Interviewer: A cysteine sits at the heart of this site, on a strand of a bacterial DUF3997 domain-containing protein. The target sequence is: MFINRKGLKISVLMALMLLLAGCGPSDERLVGPYLLAHIDSQKDMYLCYELPEGNCVGRIQKTVFAVGWDERYIVAKRHPDNDRKIVQYFFLEMEKDSVTGPMTEESFHQHARLLGLPAFSKTIRQLE

The starting design, a 67-residue minibinder, is: QKENYLWMAIKEKNGKLSIHLDYSGPYNKKKDEIAIKFVKEVHEKGLSPEQAEKLFEKTKEEVKKLQ

Computed backbone of the complex, before any changes:
């Protein structure tokens, strides 16, 4: 049983039926190897790093609902535990592939001013 | 997230497995290395989804040990 929430039983024969009914993950390349992707539902939206063969490994955990990027940085906001009342801020420096966060809005704006972080340019309204 | 765990989703796209991995807790290079090693093994050995799921259970235990 996979850990993808629904606990779907899959065999080789059943896998063919799932391929016909299922859609692949919806993802969007932001910049370089960094994708905004989800798998089972939009509530699993996360920022990930692309690997060969179409694989992806997380950088900023679900549920990411807003991002922005430039040539050096990616910024993101998420709701931890899918709790829309709580917003955590992050930024990623692409040269080092390093993530800073979680942080408060106030702390984020201080970093944004010092580092010249990009503005948030994409918001997923259903997740906000 | 308070607990250190992995989650995985496997989809098939164009006859190939597409593996998405993430973990709870703060980003950690050691977790990343474990996740990448798992993905490489699945593809190098041509594992089926069922075989990949079994290997993933071992991978989850490795990540839990990192704290």
């Amino acid at each position: 049983m996979f850990i993808n929430r629904k606990g779907l039983k899959i065999s080789v024969l059943m896998a063919l039926m799932l391929l016909l009914a299922g859609c692949g993950p919806s993802d969007e390349r932001l910049v370089g190897p960094y994708l905004l992707a989800h798998i089972d539902s939009q509530k699993d939206m996360y920022l990930c790093y692309e690997l060969p063969e179409g694989n992806c490994v997380g950088r900023i955990q679900k549920t990411v609902f807003a991002v922005g990027w430039d040539e050096r940085y990616i910024v993101a906001k998420r709701h931890p535990d899918n709790d829309r009342k709580i917003v955590q801020y992050f930024f990623l420096e692409m040269e080092k592939d390093s993530v800073t966060g979680p942080m408060t809005e106030e702390s984020f704006h201080q970093h944004a001013r010092l580092l010249g972080l990009p503005a948030f340019s994409k918001t997923i309204r259903q997740l906000e | 997230q308070k607990e250190n765990y992995l989650w995985m989703a496997i989809k098939e796209k164009n006859g190939k497995l597409s593996i998405h991995l993430d973990y709870s807790g703060p980003y950690n290079k050691k977790k990343d290395e474990i996740a990448i090693k798992f993905v490489k093994e699945v593809h190098e050995k041509g594992l089926s989804p069922e075989q990949a799921e079994k290997l993933f259970e071992k991978t989850k235990e490795e990540v839990k040990k990192l704290q």

How do they meet?

Designer: The binder's second strand pairs with the backbone of target Cys56 and Gly58, while its first helix lies against target Leu51, Asn55 and Arg59. Every structure here, and every verdict on binding, is computed rather than measured.

Interviewer: Is Q1Y/Y23S/H43N a stronger binder, a weaker one, or no different?

Designer: Weaker, by prediction. Binder His43, on the first helix, hydrogen-bonds to target Asn55 and touches Glu53, while the binder's loop residues Gln1 and Tyr23 make little or no contact. Losing the histidine may matter, but the variant cannot be placed reliably.

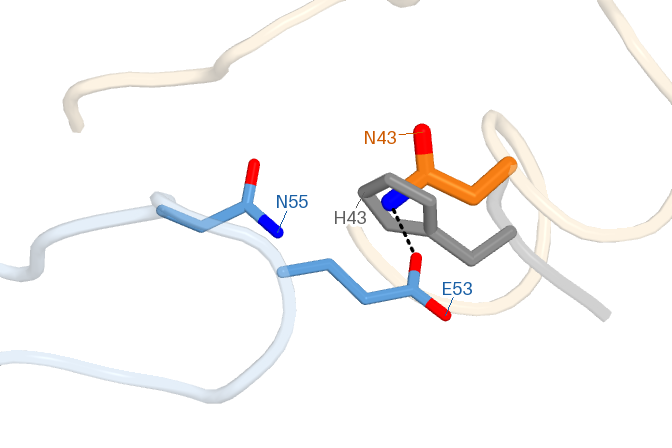
H43N beside target Glu53 and Asn55, with the old side chain gray, the new one orange and target residues blue. The close-ups each come from a single predicted structure, whose polar contacts are dashed; the description keeps to bonds found in a majority of the models.

Interviewer: Is E12K/H20F/E33D likely to gain or lose affinity?

Designer: Neither is predicted, so the start remains the current lead. On the second strand, Phe20 trades histidine's hydrogen bond to target Tyr46 and contact with target Ile39 for contacts with Asp27 and Ala37, perhaps an even exchange. Binder positions 12 and 33 stay off the interface.

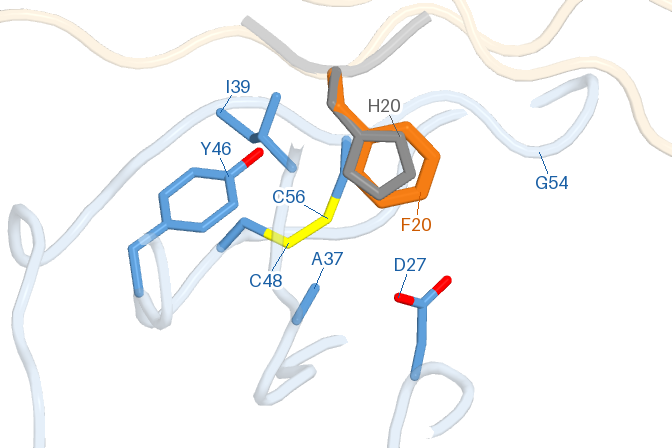
H20F among target Asp27, Ala37, Ile39, Tyr46 and Cys56.

Interviewer: How does A9G affect the bound state?

Designer: The modelled complex is stabilised, and this becomes the current lead. Removing the methyl group on the first strand loosens contact with target Ile39, while binder Leu21 gains target Val57 and binder Asp22 hydrogen-bonds to the backbone of target Lys62. The extra room may let the binder settle differently.

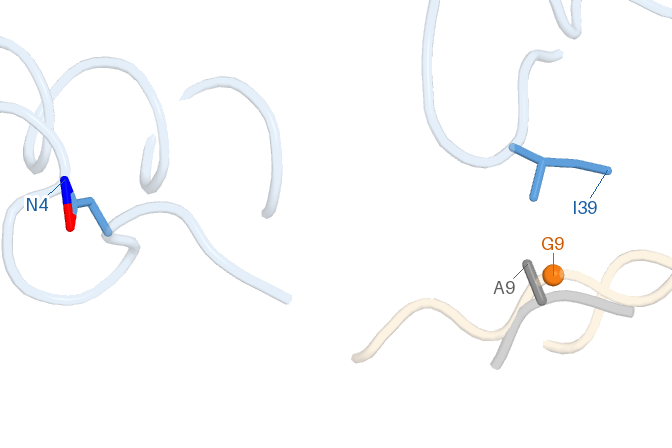
A9G near target Asn4 and Ile39.

Interviewer: Is K11E/L21F/D22E an improvement on that?

Designer: No, a large predicted step backward. Reversing the charge of binder Lys11, on the first strand, removes its salt bridge to target Asp27 and its bond to the His38 backbone. The longer binder Glu22 loses target Gln61 and Lys62, while Phe21 keeps the strand pairing. Either set of losses could be responsible.

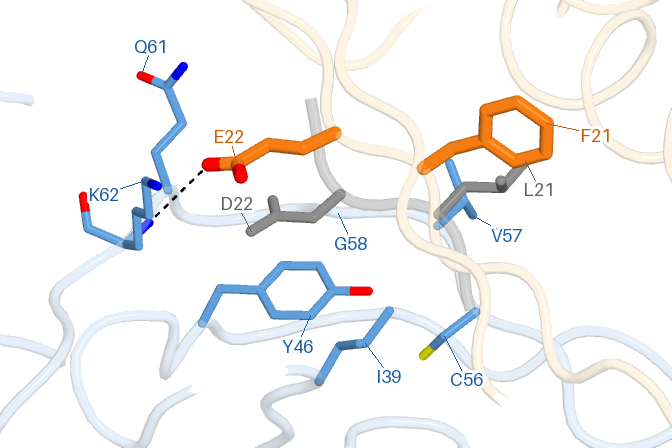
L21F and D22E with target Tyr46, Val57, Gln61 and Lys62.

Interviewer: If the binder carried L17R, would binding get stronger?

Designer: No, it is expected to weaken. This second-strand position only grazes the target with either side chain. Neighbouring Ser18 loses its hydrogen bond to the backbone of target Gly54, so the charged replacement may disturb the strand.

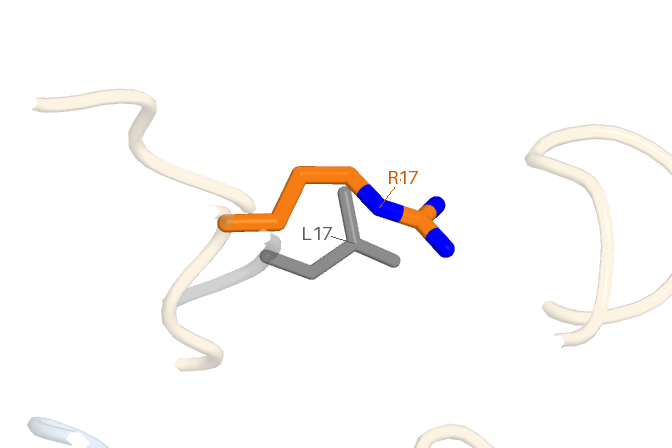
L17R, with no target residue close enough to be drawn.

Interviewer: Where does W7Y/D22I/D32M fall: stronger, weaker or unchanged?

Designer: Far weaker in the prediction, with no dependable bound arrangement. It removes two binder carboxylates: Asp22, which bonds to target Lys62, and first-helix Asp32, which pairs with target Arg59. Nonpolar replacements can do neither job, though their effects cannot be separated from the first-strand change at Trp7.

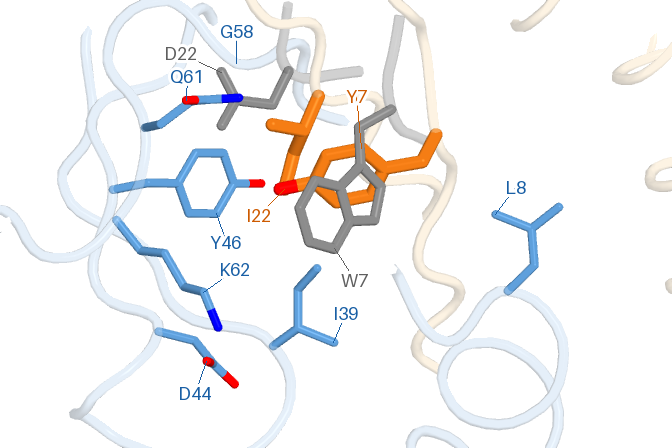
D22I and W7Y with target Ile39, Tyr46, Gln61 and Lys62.

Interviewer: Does L21F alone gain or lose affinity?

Designer: Predicted affinity holds, and the current lead keeps leucine. Either residue touches target Val57 and bonds to Cys56 and Gly58 through its backbone, which probably explains the tolerance. That points toward K11E, D22E or both as the problem in the earlier triple.

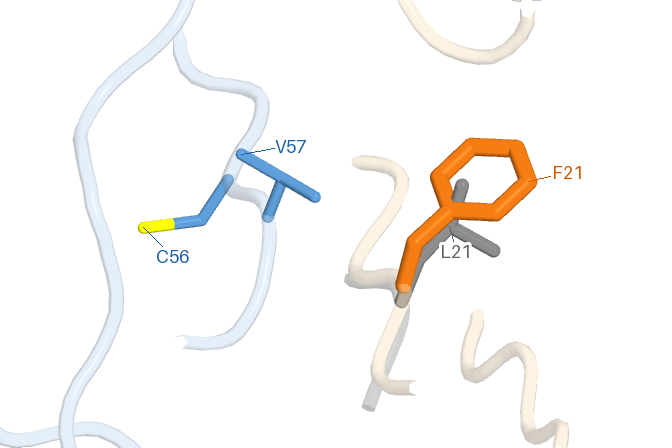
L21F beside target Cys56 and Val57.

Interviewer: What does H20K/G25S/V39I do to the bound state?

Designer: It stabilises the computed complex, and all three mutations are carried forward. Binder Lys20 forms a salt bridge with target Asp27 and a hydrogen bond to the His38 backbone, so a long, positive side chain seems to suit this spot. In the binder's loop, Ser25 adds a backbone hydrogen bond to target Gln61. On the helix, binder Ile39 keeps valine's contact with target Asn55 but loses Leu51. No single mutation can take the credit.

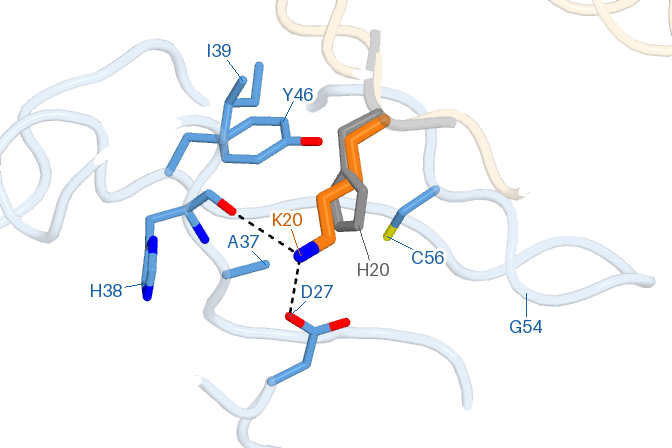
H20K with target Asp27, His38, Ile39 and Tyr46.

Interviewer: Does D22L improve on the current lead?

Designer: No, it is predicted to be much worse. Leucine rests against target Ile39, Tyr46 and Lys62, but cannot make aspartate's hydrogen bond to the Lys62 backbone. Binder Ser25 also loses its bond to target Gln61. Greasy contact apparently cannot replace these polar links.

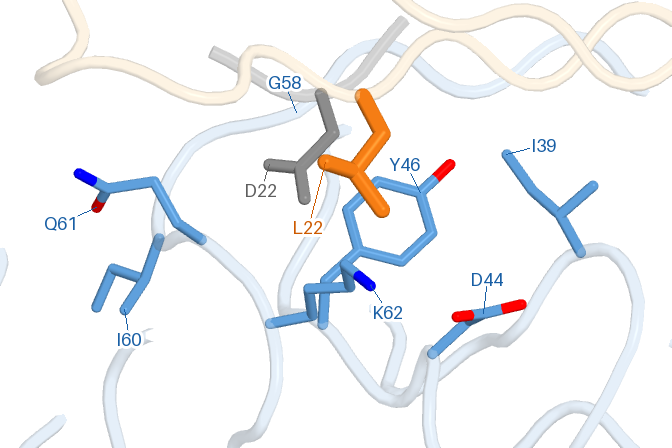
D22L among target Ile39, Tyr46, Gln61 and Lys62.

Interviewer: Would I39S in the binder strengthen binding?

Designer: No, modelled binding weakens. Serine hydrogen-bonds to target Glu53 and Asn55, but binder His43, one helical turn away, loses its hold on Asn55. A bulkier nonpolar residue may support this patch better than a small polar one.

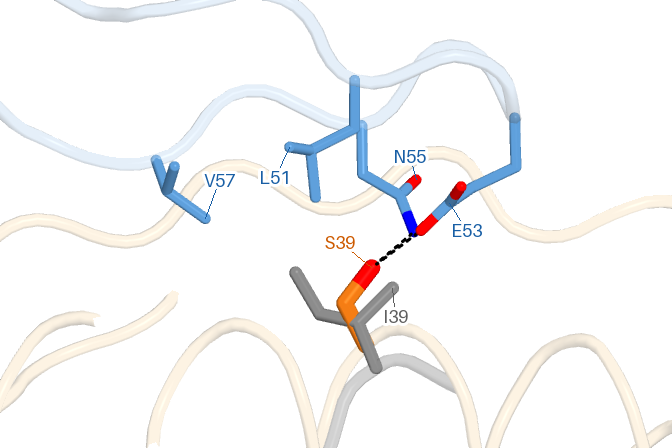
Binder I39S with target Leu51, Glu53, Asn55 and Val57.

Interviewer: How would you sort K20F/Y27R/H43S: stronger, weaker or the same?

Designer: Much weaker, as computed, and the binder shifts. Phe20 cannot keep the salt bridge to target Asp27. Loop residue Arg27 gives up tyrosine's contact with target Arg59, possibly through charge repulsion, and the short Ser43 loses target Glu53 and Asn55. Any of these could contribute.

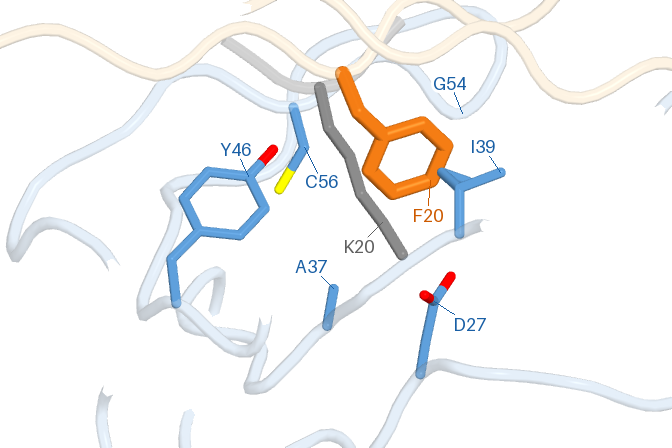
K20F near target Asp27, Ala37 and Cys56, with the old binder laid onto the new pose.

Interviewer: Should S18V/Y23F/I36T gain or lose affinity?

Designer: It is predicted to gain, and becomes the current lead. The binder shifts, with Val18 touching target Gly54 as serine does, Phe23 leaving target Gly58, and helix residue Thr36 meeting target Leu51 more fully. Binder Tyr5, Lys11 and Lys20 pick up contacts with target Gln61, Ile39 and Ala37, respectively, although Lys20 loses its bond to target His38. Valine's preference for strands may help, but the contacts single out no cause.

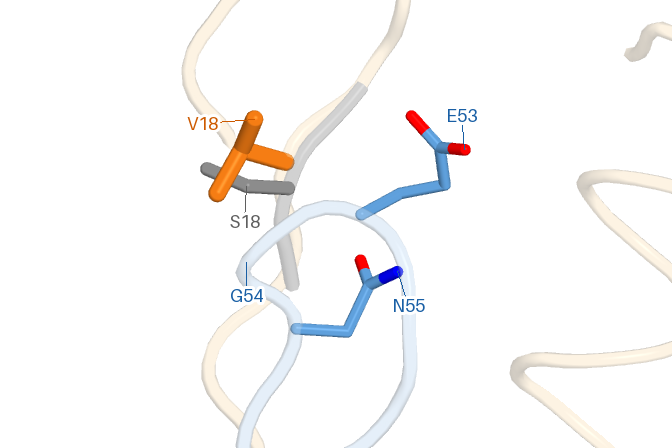
S18V near target Glu53, Gly54 and Asn55, with the old binder laid onto the new pose.

Interviewer: How does the bound state respond to S24G/Y27I/E57A?

Designer: It is destabilised in the model, and the pose moves. Gly24 loses serine's contact with target Arg59, binder position 27 leaves target Ser98 and Val99 for Arg59, and binder Ser25 lets go of target Gln61. A more flexible loop without its aromatic ring may sit less well. Binder position 57, on the second helix, has no steady contact either way.

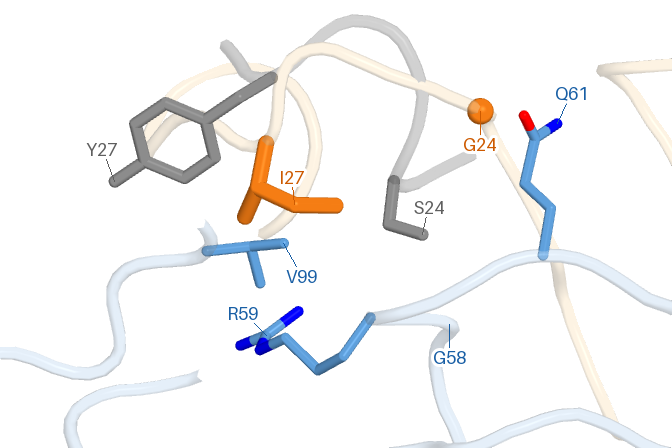
Y27I and S24G near target Arg59, Gln61 and Val99, with the old binder laid onto the new pose.

Interviewer: Is D22W/Y27K/I39L an advance on the current lead?

Designer: No, the predicted setback is large. Trp22 spreads over target Tyr46 and Gly58 through Gln61, but the binder shifts and loses contacts elsewhere, with target Gly54 and Ala37 among others. Binder Lys27 leaves target Ser98 and Val99 for the like-charged Arg59, while Leu39 keeps isoleucine's partners. Bulk at 22 and charge at 27 are both plausible causes.

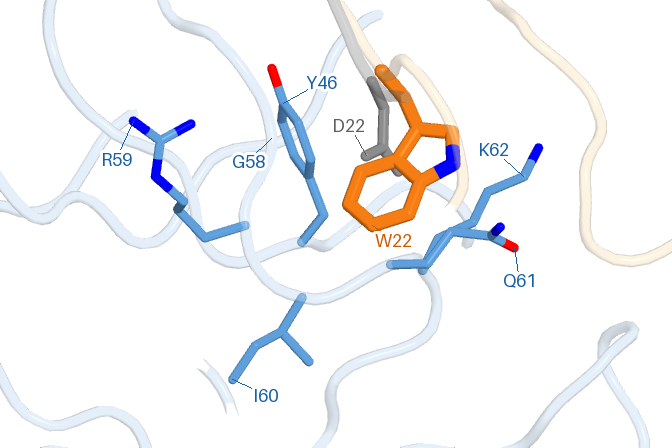
D22W with target Tyr46 and Gly58 through Lys62.

Interviewer: With W7V/M8D/V18R, would binding get stronger?

Designer: No, it is expected to weaken sharply. In the current lead, Trp7 touches target Ile39, Val18 touches target Gly54, and Met8 has no steady target partner. Aspartate suits strands poorly and might upset the fold, but the variant's placement is too uncertain for contacts to explain the result.

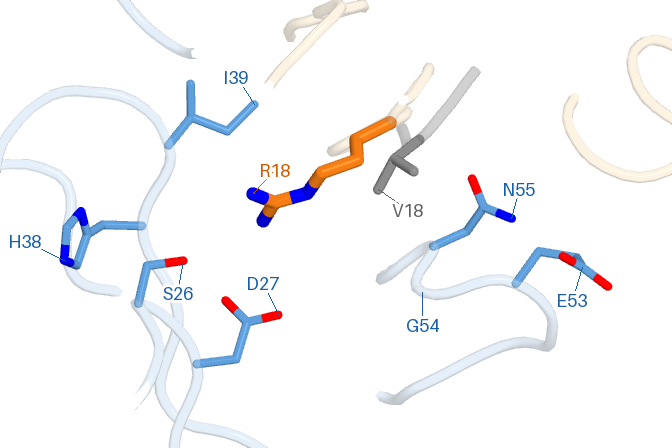
V18R near target Glu53, Gly54 and Asn55, with the variant laid onto the earlier design's pose.

Interviewer: Is K11I/H43N/E53Y stronger, weaker or unchanged?

Designer: Weaker, by prediction. Ile11 touches target Pro25 and Ile39 but lacks lysine's hydrogen bond to the latter's backbone. Asn43 only brushes target Asn55, where histidine makes a hydrogen bond. Binder position 53, on the second helix, stays off the interface, so the lost bonds seem the likelier explanation.

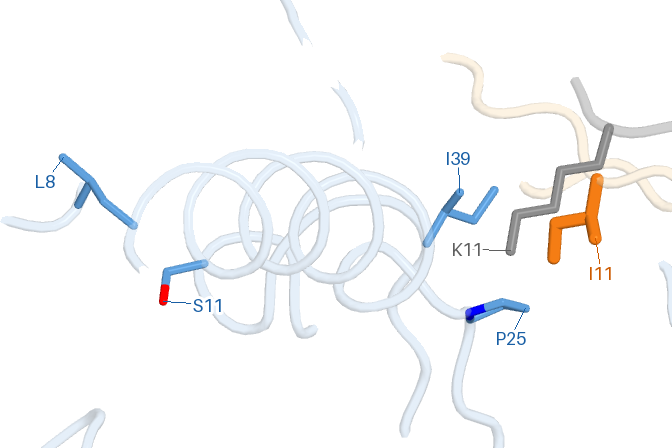
K11I with target Pro25 and Ile39.

Interviewer: Which design is best overall?

Designer: The one carrying A9G/S18V/H20K/Y23F/G25S/I36T/V39I, predicted to bind far better than the start, with a confidently modelled interface. Its sequence is: QKENYLWMGIKEKNGKLVIKLDFSSPYNKKKDEIATKFIKEVHEKGLSPEQAEKLFEKTKEEVKKLQ

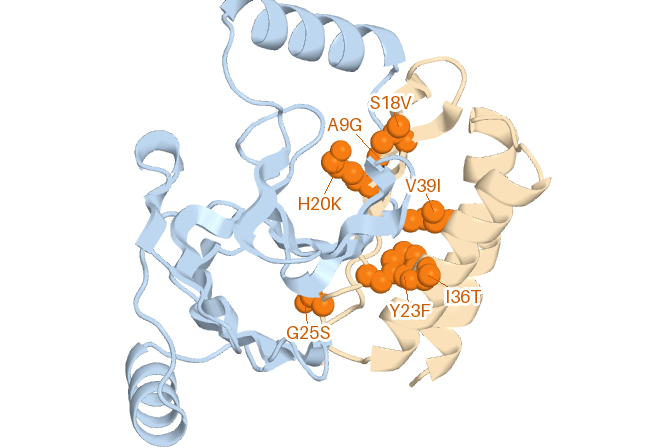
The whole final complex, with the target pale blue, the binder pale orange and side chains that differ from the start as orange spheres.

Interviewer: What does this target want from a binder?

Designer: The predictions favor a strand whose backbone, at binder positions 19 and 21, pairs with target Cys56 and Gly58, with either leucine or phenylalanine at 21. Around it they favor binder Lys20 facing target Asp27, Asp22 beside target Tyr46, and Gly9 and Lys11 near target Ile39. In the loop, binder Ser25 meets target Gln61, and Tyr27 covers target Ser98 and Val99. On the helix, binder Asp32 pairs with target Arg59, while Thr36, Ile39 and His43 cover target Leu51 and Asn55.

Many of these preferences come from combined mutations, so the firmest are the isolated ones: glycine at binder position 9, and avoiding arginine at 17, leucine at 22 and serine at 39. Every variant replacing Asp22 fares far worse, and the predictions generally favor keeping the polar links over trading them for more nonpolar contact.